Substitutions in a minibinder against ribosomal protein bS16

Our target was the bacterial small ribosomal subunit protein bS16, with this sequence: MAVRLRLQRFGKPKRPYYRVVAIDQRAKRNGKPIEILGQYDPIAQDNKLNVNLERVNYWLGTGAKASDTVAELVKKAQTK

The minibinder started out as: MSEEERRRKELREAGIIIADIFLEFEGGIEDIDLFAKFVGKNADILGMPEKLKEKARRILAEKDRKKKYEIMLEAKEDVKEVLEKLKAQ

Modelled complex:
């Protein structure tokens, strides 16, 4: 099983929200995730990003690959 | 750091993430408006080129999904260039 860390989009067309998920690379784009790792709300004024870094680091340690966007979000979460 | 410098830094970081979302969803129609609104509001502060600002305006004004997607494709390379510039700062 190859795991990817990527975003899933939810919410309405004019109010996007994103979940950071660990998901099987073979799953459909909006398929059922293995684990929900956090959320990103680009429109919120404060606290846009909420990510469980412990769980992200767990999956990366198993060899999971992060999408470019998730890598940037993780970098932001680590630097506060 | 001044309040303006802090705000610009925050906008730069947000711009990188939103540009990555735009590019990651391979022209996902629902995510085009997020990027276009961000550009319309913040392009001058971040020094984005006028051509990208015009494409963002066209995206927001366009009601037809197919035409909106076509404008997004025209903007794709501009977005990649801006993303690289933002990351280099």
């Amino acid at each position: 099983m190859a795991v990817r860390l990527r975003l899933q989009r939810f919410g309405k067309p004019k109010r996007p929200y994103y979940r950071v998920v660990a998901i099987d690379q073979r799953a459909k784009r909006n398929g059922k995730p293995i684990e929900i790792l956090g959320q990103y709300d680009p429109i919120a004024q404060d606290n846009k990003l909420n990510v469980n870094l412990e769980r992200v680091n767990y999956w990366l340690g198993t060899g999971a690959k992060a999408s470019d966007t998730v890598a940037e979000l993780v970098k932001k979460a680590q630097t506060k | 750091m001044s309040e303006e410098e802090r705000r610009r830094k925050e906008l730069r970081e947000a711009g990188i993430i939103i540009a990555d979302i735009f590019l990651e969803f391979e022209g996902g129609i629902e995510d085009i408006d997020l990027f276009a609104k961000f550009v319309g509001k913040n392009a001058d502060i971040l020094g984005m080129p006028e051509k990208l600002k015009e494409k963002a305006r066209r995206i927001l004004a366009e009601k037809d999904r197919k035409k909106k997607y076509e404008i997004m494709l025209e903007a794709k390379e501009d977005v990649k260039e801006v993303l690289e510039k933002l990351k280099a700062q």

Every structure and binding outcome here came from computation, and nothing was measured.

The first mutant combined I16R and D20E in the binder's first helix. I16 had rested against the target's E72, while D20 had touched the target's T69, with a backbone hydrogen bond, and sat near the like-charged E72. With these substitutions, predicted affinity fell steeply. The mutant could not be placed on the target reliably, so contacts offered no explanation, and I couldn't separate the two changes. The starting design remained the baseline, by which I mean the best design so far.

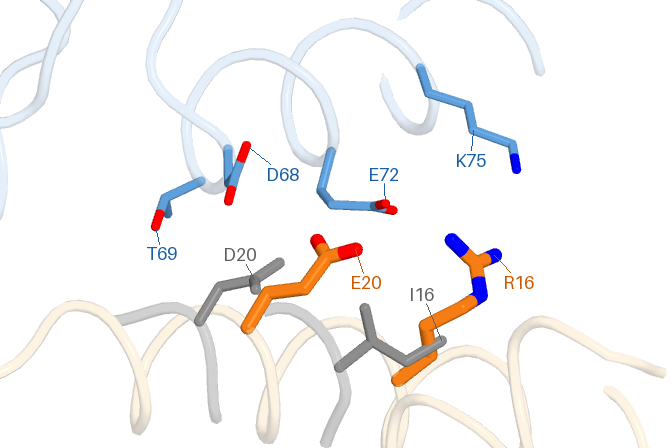
I16R and D20E, laid onto the earlier design's pose near target D68, T69, E72 and K75, with old side chains in gray, new ones in orange and target residues in blue. In every panel, a dashed line is a polar contact in that particular model; the discussion ignores those that don't recur across predictions.

Next came A14D, also in the first helix, where the alanine had no consistent contact with the target. Against the baseline, predicted binding was stronger. The aspartate lay against the target's K48 and formed salt bridges with K48 and K76, although the binder's F25 slipped away from target R9 and Y18. The likely reason was that an idle position now offered a negative charge to nearby lysines. A14D was carried forward.

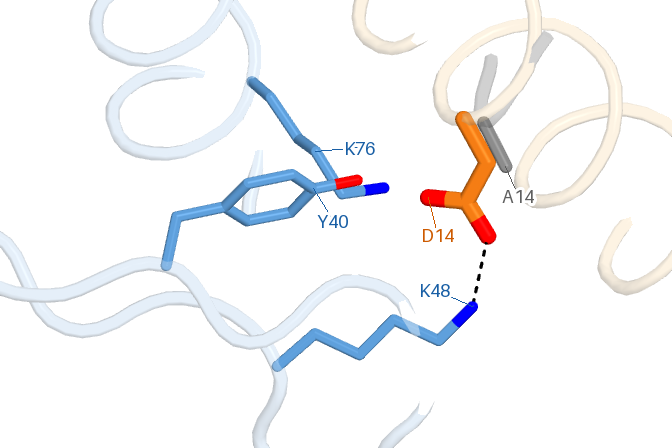
A14D, with target Y40, K48 and K76.

I17V and E24M arrived together on that same helix. I17 had nestled against the target's Y40 and L73, and E24 had hydrogen-bonded to target T69 and to the backbone at D68 and T69. The computed call on this pair was far worse. No trustworthy pose emerged. Shortening a hydrophobic side chain and removing a hydrogen-bonding carboxylate could each have hurt, but the pair didn't tell us which mattered.

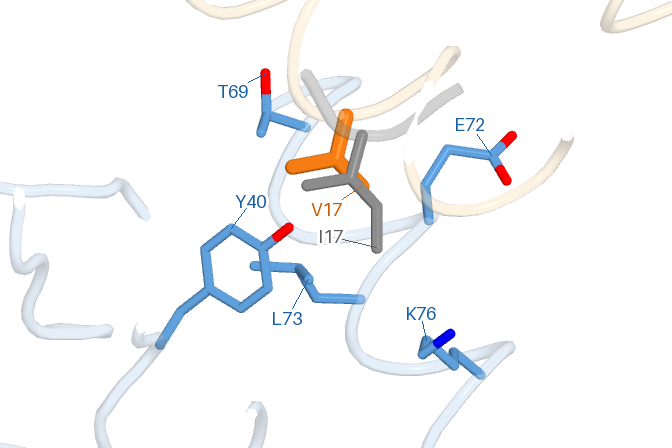
I17V, with target Y40, T69, E72, L73 and K76.

D20S replaced a first-helix aspartate that, in this baseline, touched the target's D68 and T69 and lay close to the negative charges of D68 and E72. My read of the prediction was a probable gain in affinity. The serine sat against T69 and made a backbone hydrogen bond to it. Acids repel one another, so taking a charge away from this acidic patch plausibly helped. D20S joined A14D in the baseline.

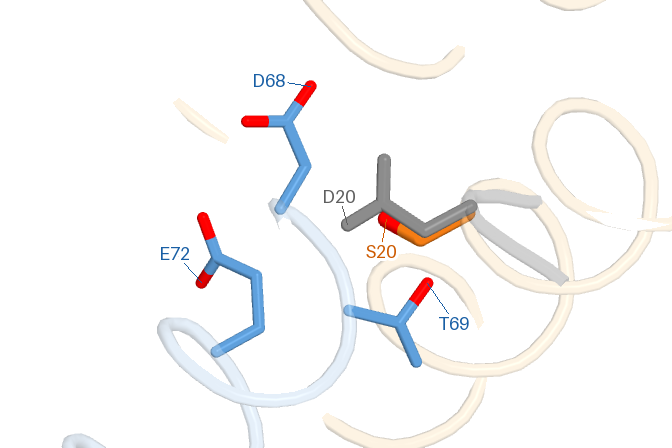
D20S, with target D68, T69 and E72.

Then we had E13G with E24K, both in the first helix. E13 had formed a salt bridge with the target's K76, and E24 had been hydrogen-bonding to target S67 and T69. Once the binder was modified this way, its modelled affinity dropped sharply. The glycine made no lasting contact, and the lysine traded the hydrogen bonds for a salt bridge with target D68. Among other shifts, the binder's I21 lost touch with target Y40. The new charge pair apparently could not cover the losses, and glycine may also have loosened the helix. Neither substitution was kept.

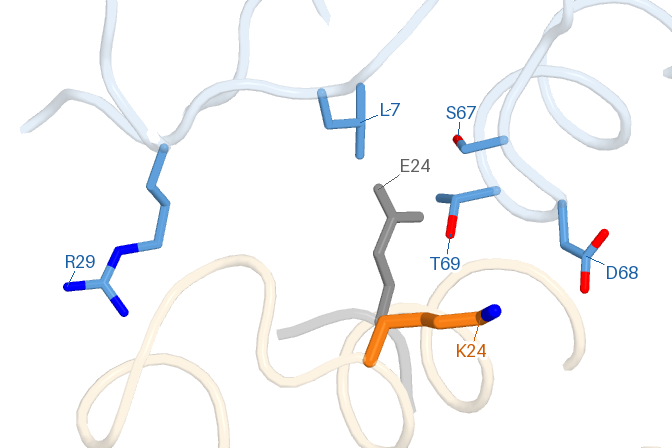
E24K, with target L7, R29, S67, D68 and T69.

G27D took us into the loop after the binder's first helix, where the glycine had no regular partner on the target. Set beside the baseline, it was predicted to be about equivalent. The aspartate did form a salt bridge with the target's R29. Perhaps the cost of shedding water, or of giving up a flexible glycine, cancelled the benefit. The baseline kept its glycine.

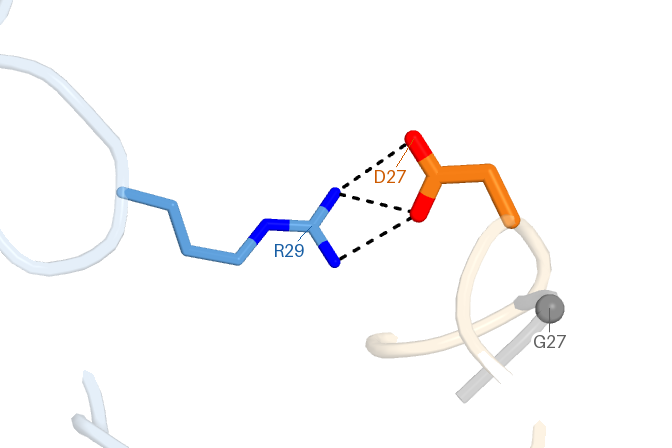
G27D, with target R29.

Back in the first helix, I18L was paired with S20N. I18 had only grazed the target's Y40 and P42, while S20 had its contact and backbone hydrogen bond with target T69. Here the computed verdict was better. The leucine still only grazed the same residues, and the asparagine lay against both D68 and T69. The binder's E24 gained hydrogen bonds to the backbone of those target residues, while losing its bond to S67 and nearing the charge of D68. Binder L34 and K87 lost their links to target Y18 and E72, respectively. A closer fit around D68 and T69 may explain the gain, though neither substitution was tested alone. Both went into the baseline.

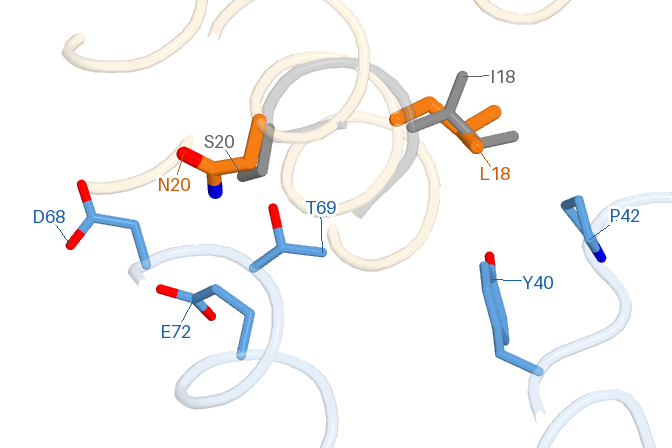
I18L and S20N, with target Y40, P42, D68, T69 and E72.

N20R changed that new asparagine, which had been resting on the target's D68 and T69. I read the prediction as a probable large loss in affinity. Notice that the arginine kept those contacts and added salt bridges with target D68 and E72. Meanwhile, though, the binder's E24 lost its hydrogen bonds to the target backbone. My inference was that the long side chain disturbed its neighbor one helical turn away, costing more than the charge pairs returned. The asparagine stayed.

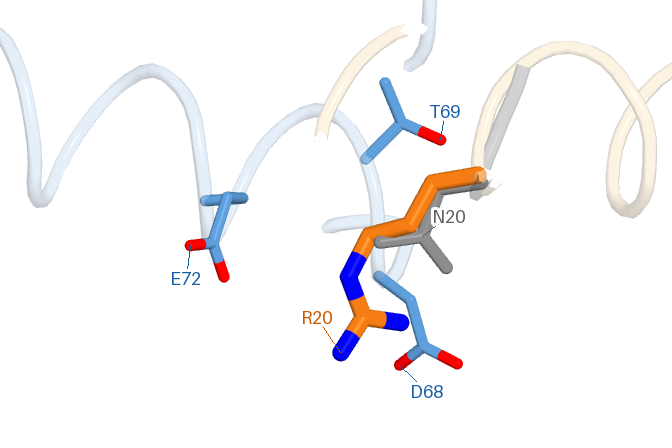
N20R, with target D68, T69 and E72.

Another mutant carried E24R and L34K. E24 had been hydrogen-bonded to the target's D68 and T69, and L34, in the binder's second helix, had leaned on target P16 and P42. These changes sent the predicted affinity far down. With no dependable pose, I could only reason from chemistry: arginine cannot accept hydrogen bonds as glutamate does, and lysine brings a charge to a nonpolar proline surface. Either could have been responsible, and both were dropped.

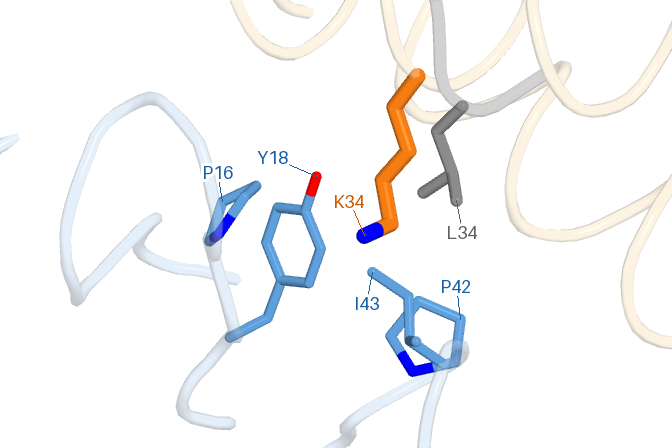
L34K, with target P16, Y18, P42 and I43.

D14P replaced the first-helix aspartate that formed a salt bridge with the target's K48. Compared with the baseline, modelled binding was much weaker. The proline found no steady partner on the target. Beyond losing the charge pair, it probably strained the helix, since proline lacks the backbone amide hydrogen that helical bonding needs. The baseline was unchanged.

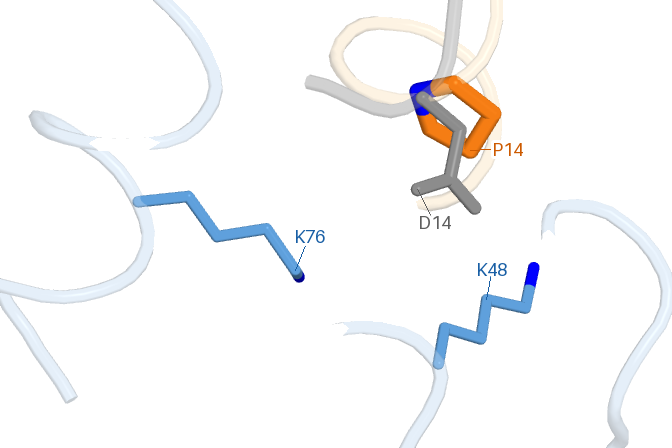
D14P, with target K48 and K76.

In the second helix, D31I replaced a residue that had a salt bridge with the target's R9 and both touched and hydrogen-bonded to target Y18. The prediction's call was far worse. Isoleucine merely brushed Y18, and the binder's E24 lost its bond to the backbone of target D68. The binder's E30 picked up a salt bridge with R9, but that seemed a poor replacement for a carboxylate serving the arginine and the tyrosine at once. D31 was retained.

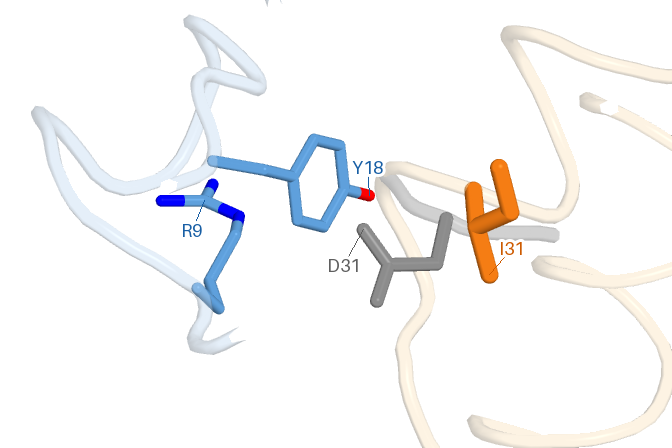
D31I, with target R9 and Y18.

E24S changed the binder's position 24 on its own, where glutamate had hydrogen-bonded to target T69 and the backbone of D68 and T69. My reading was a probable loss in predicted affinity. The serine held no stable contact. It can form hydrogen bonds, but it was presumably too short to reach, and escaping the like charge of D68 did not seem to compensate. The glutamate remained.

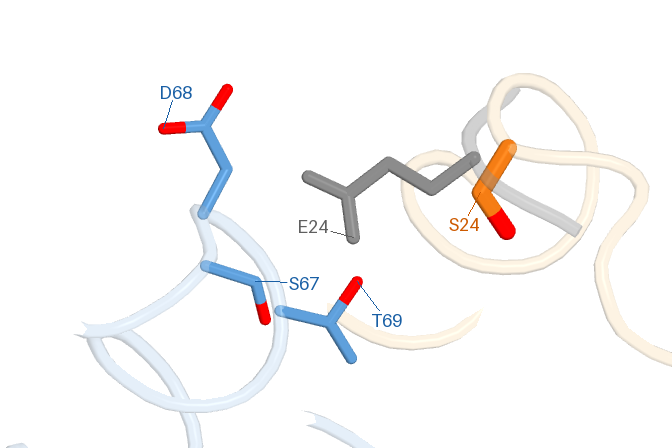
E24S, with target S67, D68 and T69.

I16N and K87F lay in the binder's first and fourth helices. I16 had pressed against the target's E72, which K87 only just reached. With the binder altered at both sites, its expected affinity fell a long way. The asparagine still touched E72 and added a hydrogen bond, while the phenylalanine made no consistent contact. Binder I21 lost target Y40, and binder L34 regained target Y18. Those shifts hardly explained so large a drop. Asparagine's poor fit in helices may have contributed, but I couldn't single out either substitution, and neither was kept.

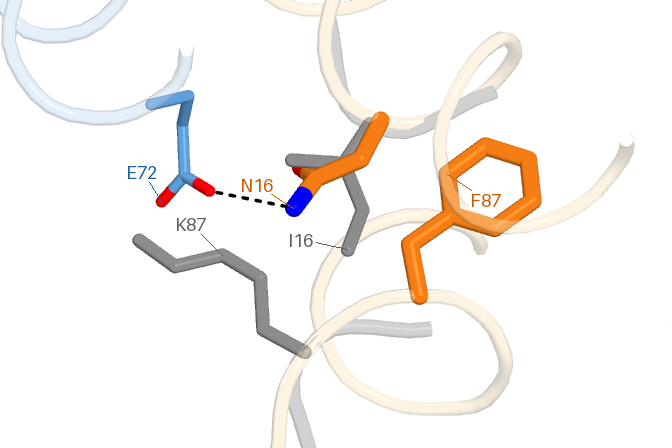
I16N and K87F, with target E72.

D14V returned us to the binder's aspartate that paired with target K48. Relative to the baseline, computed binding was weaker. Valine touched the lysine but could not form a salt bridge. Elsewhere, the binder gained contacts with target E72 and Y18, and its I21 came away from target Y40. Taken with alanine and proline at this position, the result suggested that the negative charge mattered more than contact alone. The aspartate stayed in place.

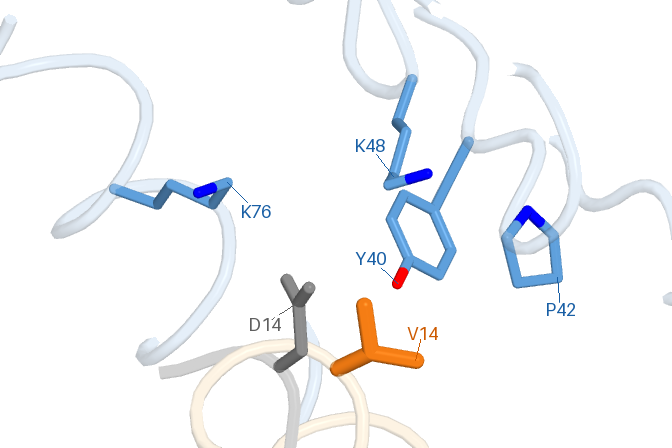
D14V, with target Y40, P42, K48 and K76.

D14A was then combined with I21N in the first helix. D14 had its salt bridge to the target's K48, and I21 had sat among target L7, Y18, Y40 and T69. The modelled verdict on these was far worse. The prediction did not settle on a convincing pose. We had already seen alanine trail aspartate at position 14, and a polar amide in a largely hydrophobic patch probably added a penalty, though I21N was never isolated. The baseline stood.

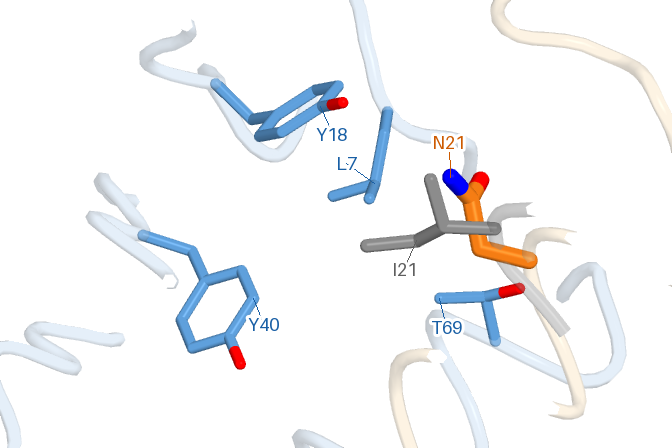
I21N, with target L7, Y18, Y40 and T69.

F25W enlarged an aromatic residue in the binder's loop that, in this baseline, only skimmed the target's R29. My read was probably no real difference in predicted affinity. The tryptophan skimmed R29 too, so the larger ring apparently found nothing more to hold. Phenylalanine was kept.

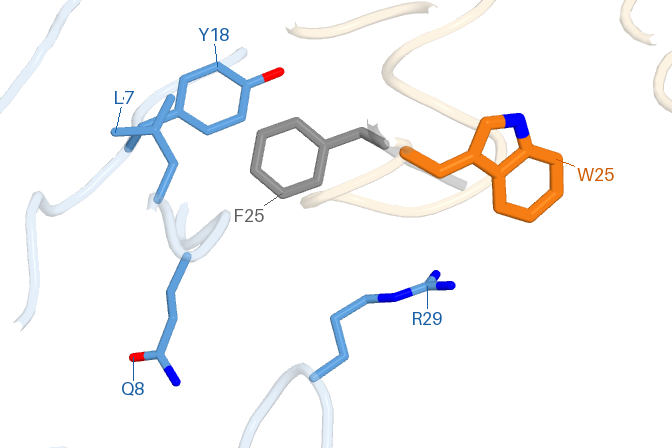
F25W, with target L7, Q8, Y18 and R29.

E30F replaced a glutamate in the binder's second helix that had rested on the target's P13. Through this substitution, modelled affinity declined. The phenylalanine touched both P13 and R9 on the target, but the binder's E24 lost its hydrogen bonds to the backbone of target D68 and T69. The ring may have nudged the binder enough to trade those bonds for a less useful local contact. It was not carried forward.

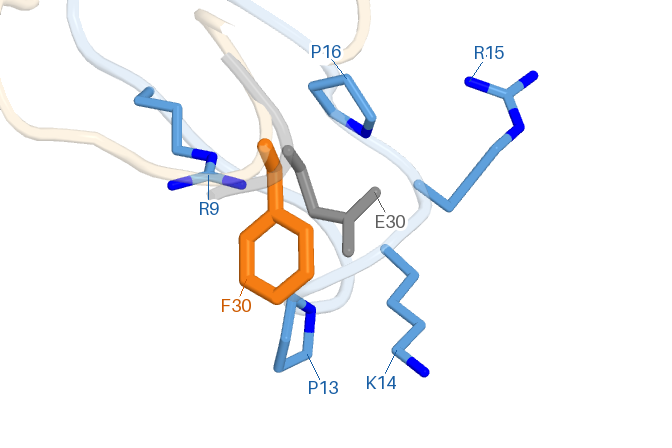
E30F, with target R9, P13, K14, R15 and P16.

The best design overall therefore carried A14D, I18L and D20N, the last reached by way of serine. It was predicted to bind far better than the starting design, and its interface was modelled with confidence.

Its sequence was: MSEEERRRKELREDGIILANIFLEFEGGIEDIDLFAKFVGKNADILGMPEKLKEKARRILAEKDRKKKYEIMLEAKEDVKEVLEKLKAQ

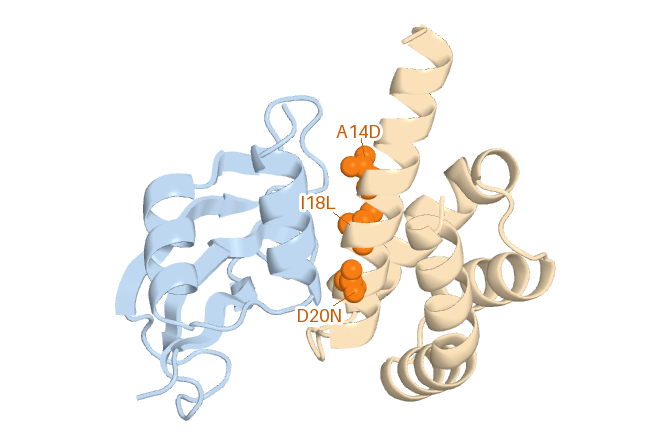
The whole final complex, with the target in pale blue, the binder in pale orange and the side chains that differ from the start as orange spheres.

So what did this target want from a binder? The predictions favored well-placed acids: D14 facing the target's K48, D31 engaging target R9 and Y18, and E24 reaching target T69 and the backbone beside it. At binder position 20, near the target's acidic D68 and E72, they favored a small, neutral, polar side chain, with serine beating aspartate and asparagine beating arginine.

The modelled interface also rested on hydrophobic side chains, with I17 on target Y40 and L73, I21 among target L7, Y18 and Y40, and L34 on target P16 and P42. Alongside them, binder I16 lay against target E72, and binder E13 paired with target K76. Mutants that changed these residues all fared far worse, but each carried a second substitution, so their individual worth remained less certain.

The predictions argued against proline in the first helix, against removing the well-placed acids, and against bulky residues at binder positions 20 and 30, where new contacts came with the loss of E24's hold on the target backbone. They favored preserving those hydrogen bonds and the hydrophobic contacts over adding a salt bridge wherever one could form.